Reshaping an antibody Fv against a DUF1659 protein

The target, a DUF1659 domain-containing protein from Caballeronia hypogeia: MNATITSHQTAANGDPELHVFTFQVDGDGVPRSQQVTVRTARVLARELDNRTALDALMRAIASAQPSDYDALVGTRYEDT

The starting Fv, with heavy and light chains each numbered sequentially: VH: EVQLQQSGTVLARPGTSVKMSCKASGYTFTDHEMHWVKQRPGQGLEWIGSINPSNGNTNYKQKFKGKAKLTAVTSASTAYMEVNSLTNEDSAVYYCTRQLKKRALAYWGQGTLVTVSA VL: DIQMTQTTSSLSASLGDRVTIGCRASQDIDIYVNWYQQKPDGAVRLLIYYSEIIHSGVPSRFSGSGSGTHFSLTISNLEQEDIGTYFCHQRHDGISTFGSGTKLEIK

Computed backbone of the complex, before any changes:
């Protein structure tokens, strides 16, 4: 399985935790898109329990500074 | 694939006990907590309790303390729930479900129907 | 125990509709809400965990949002197979509670 960040949307009120990332999950079929807020990614990064593509994606979002969020777009994460 | 296979339908008399099983496959049984959920006919889902198979530690909803007993046999990859002192209020479908992360319930058994009648 | 309230007990909608199901927690639970679907035959599956994460194998037309005390599940492009009852759920200090459920019917 892999996950790729496809876009970043800023929060209208400037709150970094309300920024939204869209990502595409692909492994065995038609790719599917879903979204996550920075807040949720930070929560999930604290509960990492394996080495999945999704966990790596959440860790990358949680560890980035807001000024670097756009630079994450296009990054691909894979299961290890 | 993760699978939870529950024991079959039970017809029981009031005042007796029932012990039902949930056999797990497709994952390391001791790595994940097992939860039990009750559903009476036409009603919603009601959480009963959970067990950590690695150490036997349990949590119960207050109303089920002393009423339900959760156990696990790691060599058989099987969790059990015993419900004692059965009344009509215990007639329900009982589900086992495996924990995901610290707070979610990802995989569900097919349910065990328990009917208590005089 | 934290109470989870679903004020809408049943909902009727047409194929292709966008429907939203709400859930309210009796205290701030951050993002720790999960959503389950129960099919008419009794089968239960996880749809969304931690407010917005779509569980593996769940169609992307399901989405979730919310934090604090107000949460929602949205089904876009409603399909016949979406008939069932939807429950929100939380776990705090080892104790879980479910909402009372919202039954979805296709008219």
């Amino acid at each position: 399985m892999n996950a790729t960040i496809t876009s970043h949307q800023t929060a209208a009120n400037g709150d970094p935790e309300l920024h939204v990332f869209t990502f595409q999950v692909d492994g065995d079929g038609v790719p599917r898109s879903q979204q996550v807020t920075v807040r949720t990614a930070r929560v999930l990064a604290r509960e990492l329990d394996n080495r999945t593509a999704l966990d790596a994606l959440m860790r990358a979002i949680a560890s980035a500074q807001p000024s670097d969020y756009d630079a994450l777009v296009g990054t691909r994460y894979e299961d290890t | 694939e993760v699978q939870l296979q529950q024991s079959g339908t039970v017809l029981a008399r009031p005042g007796t006990s029932v012990k039902m099983s949930c056999k797990a496959s497709g994952y390391t049984f001791t790595d994940h907590e097992m939860h039990w959920v009750k559903q009476r006919p036409g009603q919603g889902l009601e959480w009963i309790g959970s067990i950590n198979p690695s150490n036997g530690n349990t949590n119960y909803k207050q109303k089920f303390k002393g009423k339900a007993k959760l156990t696990a046999v790691t060599s058989a990859s099987t969790a059990y729930m015993e419900v004692n002192s059965l009344t009509n209020e215990d007639s329900a479908v009982y589900y086992c479900t495996r924990q995901l992360k610290k707070r979610a319930l990802a995989y569900w058994g097919q349910g065990t129907l328990v009917t208590v009648s005089a | 125990d934290i109470q989870m309230t679903q004020t809408t007990s049943s909902l009727s909608a047409s194929l292709g509709d966008r429907v939203t199901i709400g859930c309210r927690a009796s205290q701030d639970i951050d993002i720790y809400v999960n959503w389950y679907q129960q099919k008419p035959d009794g089968a239960v599956r996880l749809l969304i965990y931690y407010s917005e994460i779509i569980h593996s194998g769940v169609p992307s037309r399901f989405s979730g949002s919310g934090s604090g005390t107000h949460f929602s599940l949205t089904i876009s492009n409603l399909e016949q197979e979406d008939i069932g009852t939807y429950f929100c759920h939380q776990r705090h200090d080892g104790i879980s509670t479910f909402g009372s459920g919202t039954k979805l019917e296709i008219k």

The target site combined helical residues (R39, T40, V43, L44, E47, L54, M58), strand residues (F23, R32, Q34 to T37) and loop residues (D28, L48). All structures and binding outcomes here were computed, not measured. Each mutant was made from the best design so far, and only improvements were carried forward. Binder residues are marked heavy or light.

1. Light H55F replaced a CDR-L2 histidine that had no stable contact with the target. Predicted affinity came out flat. The phenylalanine only grazed target R32, probably too little contact to matter.

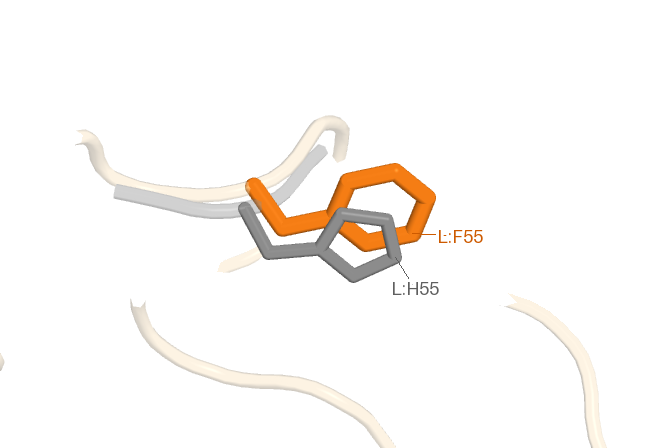
Light H55F, with the old side chain gray and the new one orange; target residues, blue in other close-ups, are too distant to draw. Only one of the repeated predictions is pictured each time, with dashes for its possible hydrogen bonds; only those that persist from model to model count as bonds in the text.

2. Light Y32E replaced a CDR-L1 tyrosine that rested against target V43. It seemed to diminish predicted affinity. The glutamate found no lasting partner, while heavy K102 lost contact with target E47 and light I31 with target R39. A carboxylate was probably a poor neighbour for a nonpolar valine and the acidic target E47.

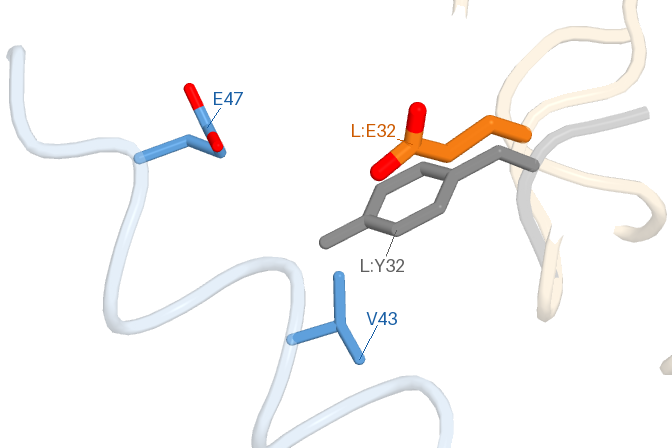
Light Y32E with target V43 and E47.

3. Light D30L+Y32L put leucines in place of an aspartate salt-bridged to target R39 and the tyrosine on target V43. What this did to predicted binding was reduce it sharply. No reliable pose emerged, so new contacts could not be read. Losing the charge pair, the aromatic ring or both may have been responsible.

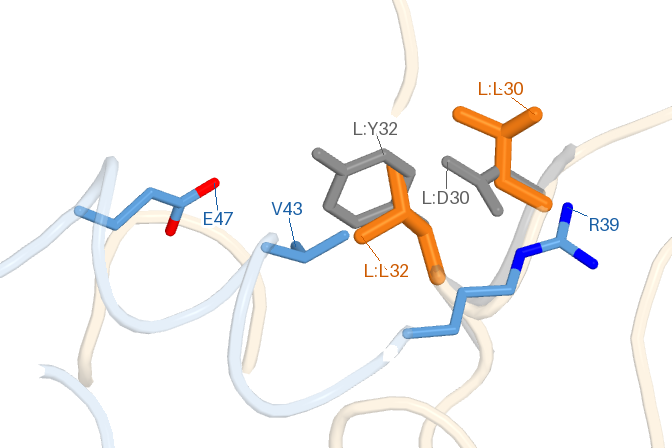
Light D30L+Y32L laid onto the earlier design's pose, with target R39, V43 and E47.

4. Heavy K101S shortened a CDR-H3 lysine that formed salt bridges with target D49 and D55. Predicted affinity went down. Serine made no consistent contact, although target E47 gained a salt bridge from heavy R103 and a hydrogen bond from light Y32. In this setting, those gains apparently did not make up for the lysine.

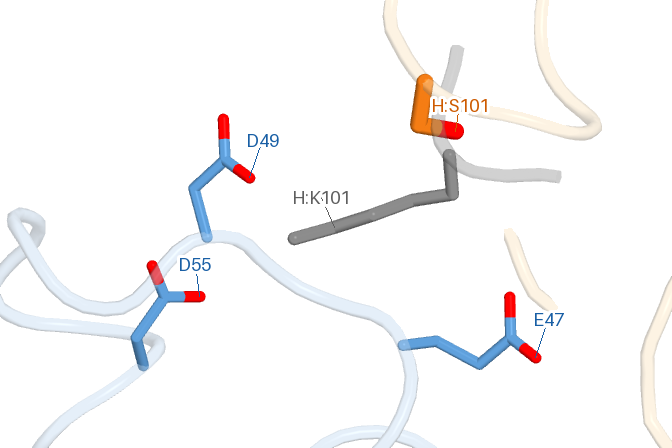
Heavy K101S with target E47, D49 and D55.

5. Light Y50A+I54P altered CDR-L2. The tyrosine had packed against target V43, L44 and E47, hydrogen-bonding to the last, and the isoleucine had held target Q34 through packing and a backbone hydrogen bond. The pair seemed to diminish predicted affinity greatly, and the complex could not be modelled with confidence. Alanine lacks the ring and proline lacks a backbone NH, so either could have done harm.

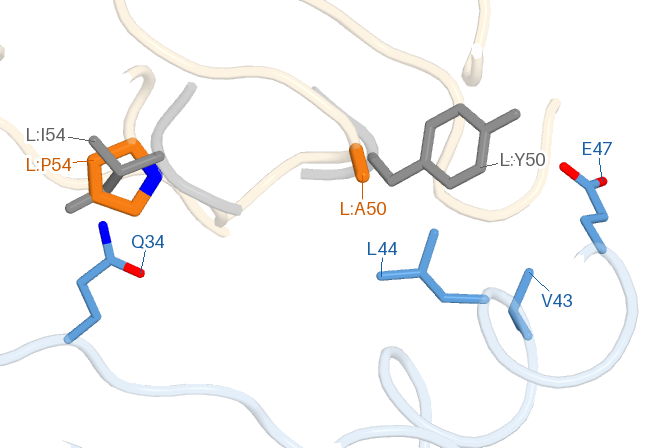
Light Y50A+I54P with target Q34, V43, L44 and E47.

6. Heavy K102R + light Y32I replaced a lysine lying against target E47 and the tyrosine on target V43. The effect on computed binding was to reduce it. The arginine only brushed target E47 and the isoleucine made no steady contact, though heavy R103 gained a salt bridge to target E47. Nonpolar character without a ring's reach may have been insufficient at light 32, but the arginine could share the blame.

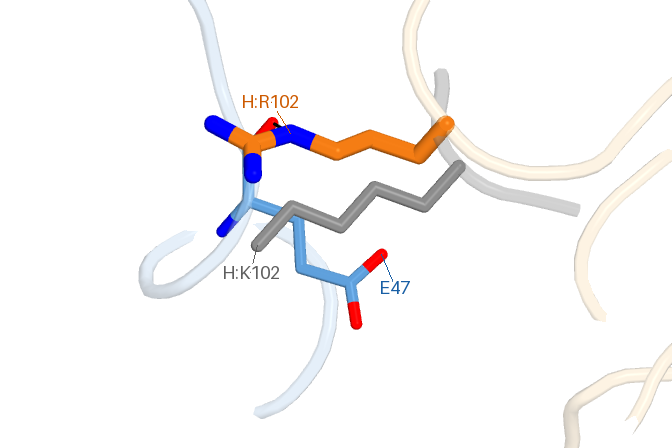
Heavy K102R with target E47.

7. Light I31T+Y50I changed an isoleucine touching target R39, T40 and V43, and the tyrosine spanning target V43, L44 and E47. The affinity prediction fell. Threonine kept only target R39, and the new isoleucine kept target V43 and L44 but not E47. Other contacts shifted too, with new salt bridges from heavy R103 to target E47 and from light D30 to target R46. Thinner coverage of the helix plausibly outweighed these gains.

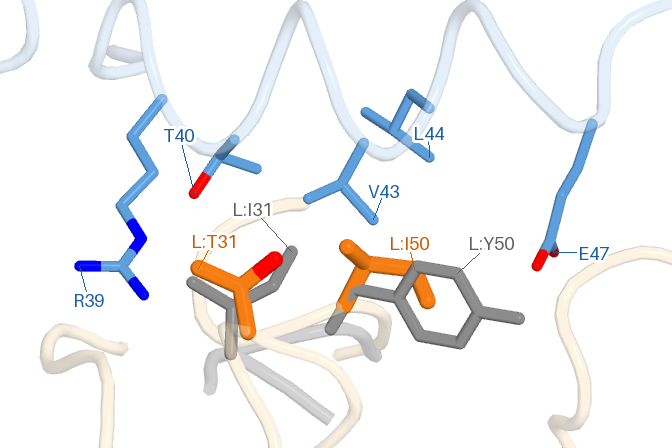
Light I31T+Y50I with target R39, T40, V43, L44 and E47.

8. Light Y50R+E52D replaced that same tyrosine and a glutamate that lay against target V36, T37 and T40, hydrogen-bonding to both threonines. The mutant seemed to weaken predicted affinity severely and gave no trustworthy pose. Arginine may have brought charge onto a nonpolar patch, and aspartate, one methylene shorter than glutamate, may have fallen short of the threonines.

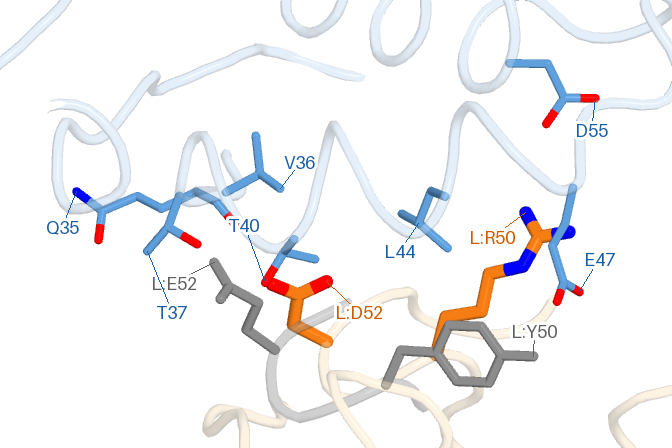
Light Y50R+E52D with target residues including V36, T37, T40, L44 and E47.

9. Light I54N replaced the isoleucine that touched target Q34 and hydrogen-bonded to it through the backbone. What it did to predicted binding was essentially nothing. Asparagine still lay against target Q34 but without the hydrogen bond, suggesting that neither this bond nor a nonpolar side chain was essential.

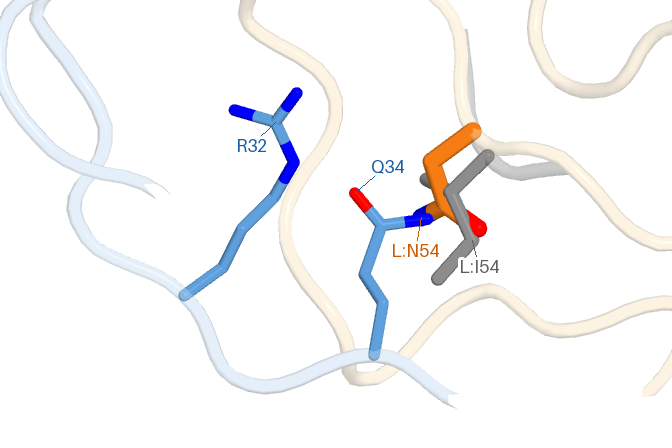
Light I54N with target R32 and Q34.

10. Light I31Y+I53Q replaced two isoleucines, the first against target R39, T40 and V43, the second against target V36, T40 and L44. Predicted affinity dropped steeply, and the binding pose was uncertain. Tyrosine may have crowded the helix, or polar glutamine may have suited its largely nonpolar surroundings poorly.

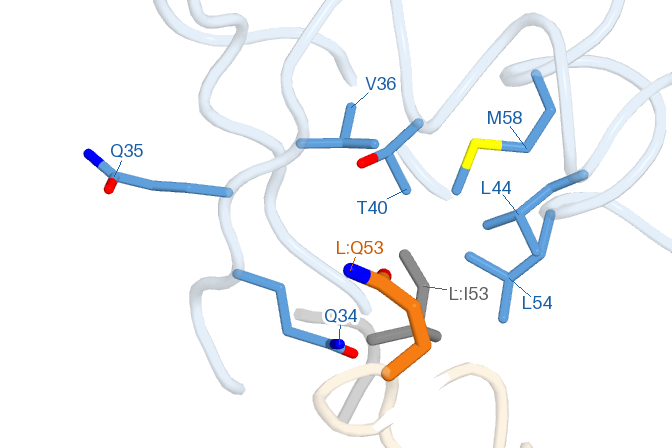
Light I53Q with target residues including V36, T40, L44, L54 and M58.

11. Light Y32F+I53L removed the hydroxyl from the tyrosine on target V43 and moved the branch point of the side chain on target V36, T40 and L44. The pair seemed to enhance predicted affinity and became the best design so far. Phenylalanine touched target V43 and E47, while leucine kept target L44. Heavy K102 gained a hydrogen bond to the backbone of target E47, and heavy R103 a salt bridge to its side chain, although some light-chain packing on target V36, R39 and V43 was lost. Keeping aromatic and aliphatic character while adjusting shape may have seated the loops better, but neither replacement was tested alone.

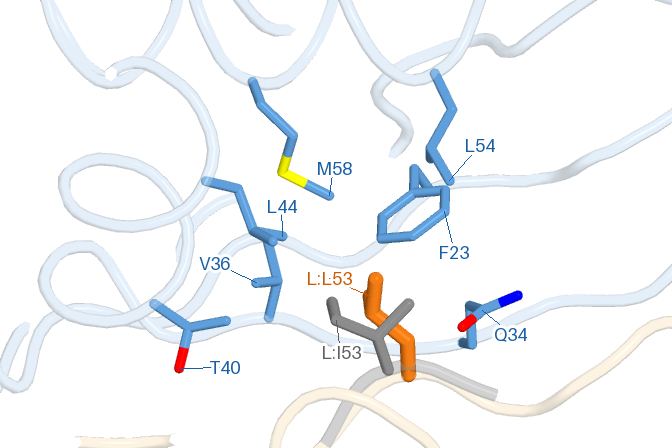
Light I53L with target residues including F23, V36, T40, L44 and M58.

12. Light D30Y+Y49F replaced the aspartate that paired with target R39 and now also touched V43, along with a framework tyrosine that grazed target L54. The effect on modelled binding was to reduce it. The new tyrosine lay against target R39 without a salt bridge, and the phenylalanine scarcely reached target L44. Contacts around target E47 rearranged, and its bridge to heavy R103 disappeared. The lost charge pairs were a likely cause.

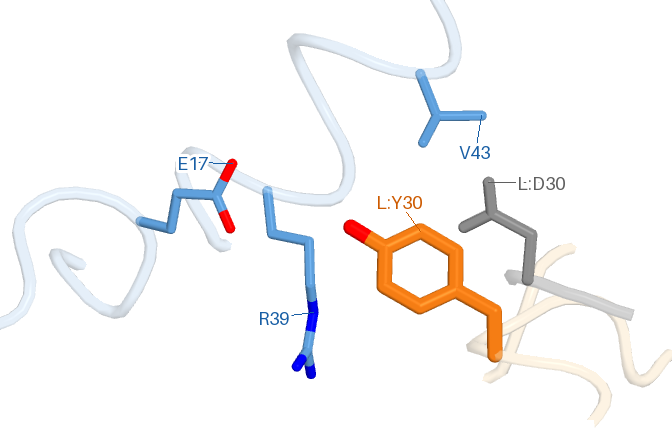
Light D30Y with target E17, R39 and V43.

13. Light I29K+H55F changed a CDR-L1 isoleucine with no stable target contact and the histidine that by now brushed target R32. Predicted affinity went up, making this the best design so far. The lysine found no partner and the phenylalanine only brushed target R32, so their own contacts did not explain the gain. The effect may have been indirect: light F32 gained target R39 and T40, and light L53 gained target V36, while some contacts with target V43 and E47 lapsed. Light H55F had been neutral alone, but in a different background, so the credit could not be assigned.

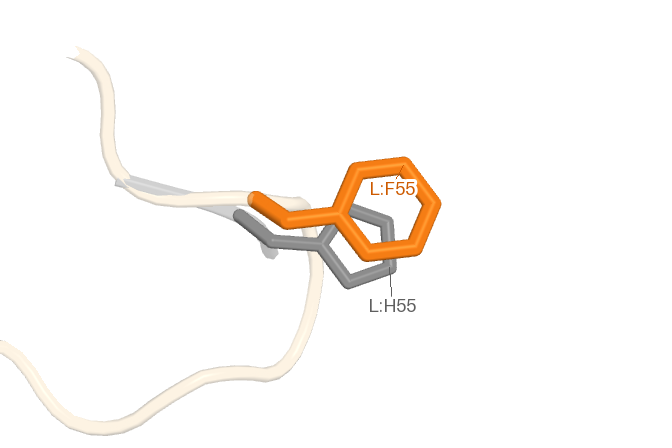
Light H55F, with no target residue near enough to draw.

14. Heavy K101G removed the lysine side chain, which at this stage bridged only to target D55. What this did to predicted binding was improve it, and the mutant became the best design so far. Glycine merely skimmed target E47 and L48. Light Y50 regained target V43, while light L53 lost target V36 and M58. Since serine here had hurt the starting design, glycine's backbone freedom may have helped CDR-H3 settle, or the lysine may have mattered less in the altered interface.

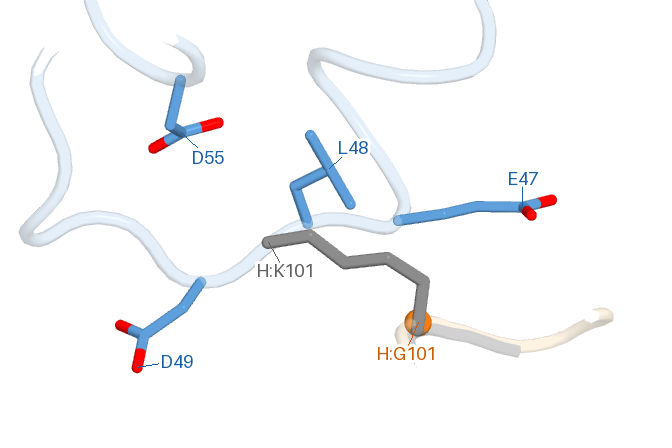
Heavy K101G with target E47, L48, D49 and D55.

15. Light Y50H+E52D shortened the tyrosine on target V43, L44 and E47 and the glutamate hydrogen-bonded to target T37 and T40. Predicted affinity was far lower, with no dependable pose. Both replacements kept related chemistry, which suggested that size and reach mattered at one or both positions.

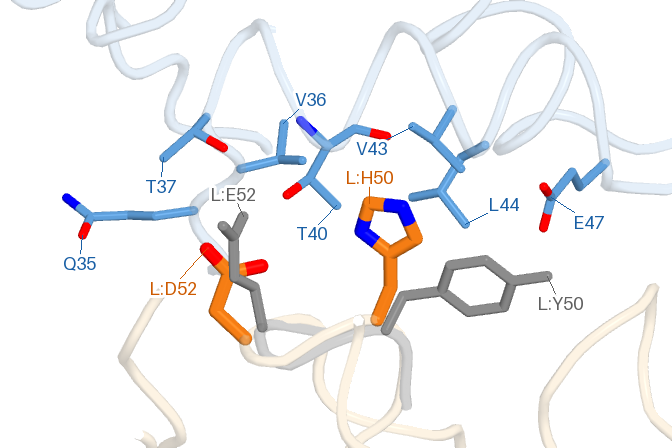
Light Y50H+E52D laid onto the earlier design's pose, with target residues including T37, T40, V43, L44 and E47.

16. Light Y50H+S56T replaced the same tyrosine and a serine that barely reached target D28. It seemed to diminish predicted affinity greatly. Histidine kept target L44 and the hydrogen bond to target E47, but no longer packed against target V43 or E47. Threonine only grazed target D28 and R32, and new packing by heavy R103 and light L53 did not compensate. The smaller, more polar ring was the likelier cause, implying that the hydrogen bond alone was not enough.

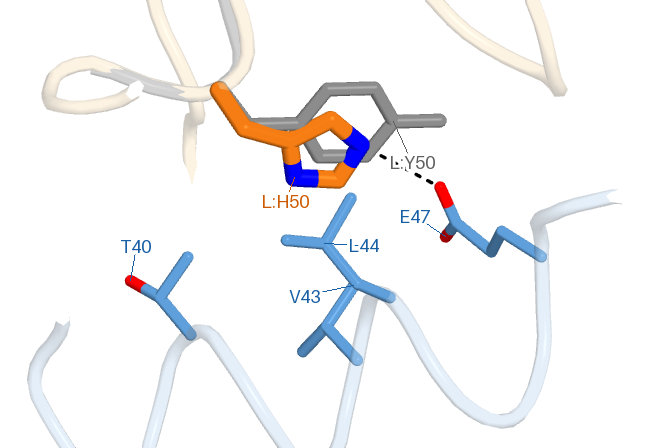
Light Y50H with target T40, V43, L44 and E47.

17. Light F32D+Y50Q replaced two rings on the helix, one against target R39, T40 and V43, the other against target V43, L44 and E47. The effect on computed binding was a large reduction, and the Fv could not be placed reliably. Polar side chains probably could not stand in for the broad surfaces that had covered target V43 and L44.

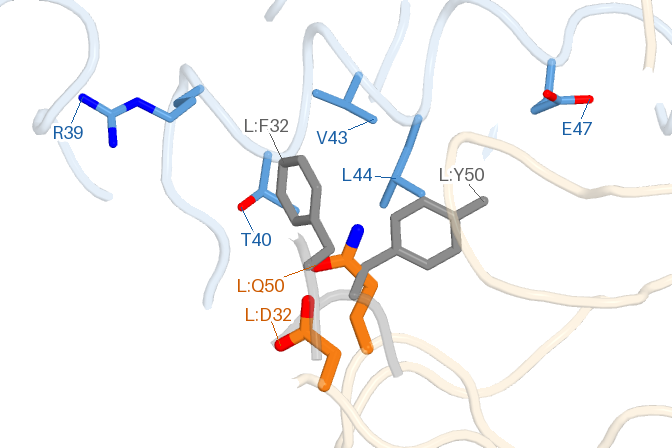
Light F32D+Y50Q with target R39, T40, V43, L44 and E47.

The best design overall was mutant 14, carrying heavy K101G and light I29K+Y32F+I53L+H55F. It was predicted to bind far better than the starting Fv, with a confidently modelled interface.

Its sequence: VH: EVQLQQSGTVLARPGTSVKMSCKASGYTFTDHEMHWVKQRPGQGLEWIGSINPSNGNTNYKQKFKGKAKLTAVTSASTAYMEVNSLTNEDSAVYYCTRQLGKRALAYWGQGTLVTVSA VL: DIQMTQTTSSLSASLGDRVTIGCRASQDKDIFVNWYQQKPDGAVRLLIYYSELIFSGVPSRFSGSGSGTHFSLTISNLEQEDIGTYFCHQRHDGISTFGSGTKLEIK

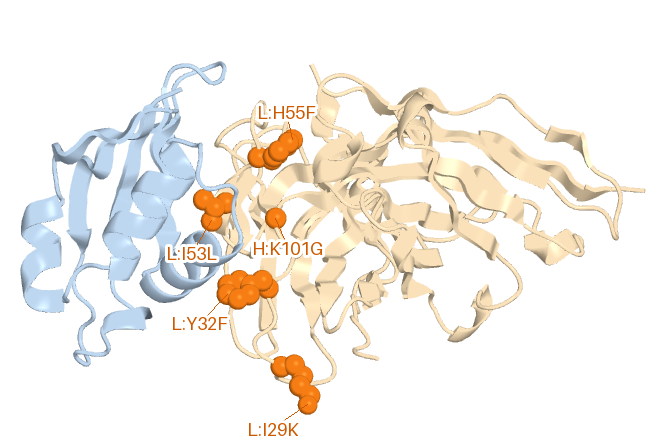
The final complex, with the target pale blue, the binder pale orange and side chains that differ from the start as orange spheres.

Against this target, the predictions favored nonpolar cover on the helix with polar partners around it. The light chain carried most of the interface: a phenylalanine at light 32 over target R39, T40 and V43, a tyrosine at light 50 over target V43, L44 and E47, and a leucine at light 53 against target F23 and L44. Around these, acidic light D30 paired with target R39, light E52 hydrogen-bonded to target T37 and T40, and basic heavy K102 and R103 met target E47. Light 54, beside target Q34, tolerated asparagine, and glycine suited heavy 101 in the later background.

The predictions disfavored every mutant that replaced light Y50, removed the ring at light 32 or the charge at light 30, shortened light E52, changed light I31 or made light 53 polar. Most of those replacements came in pairs, so the warning is firmest for the two aromatic positions, where the pattern held across many different side chains.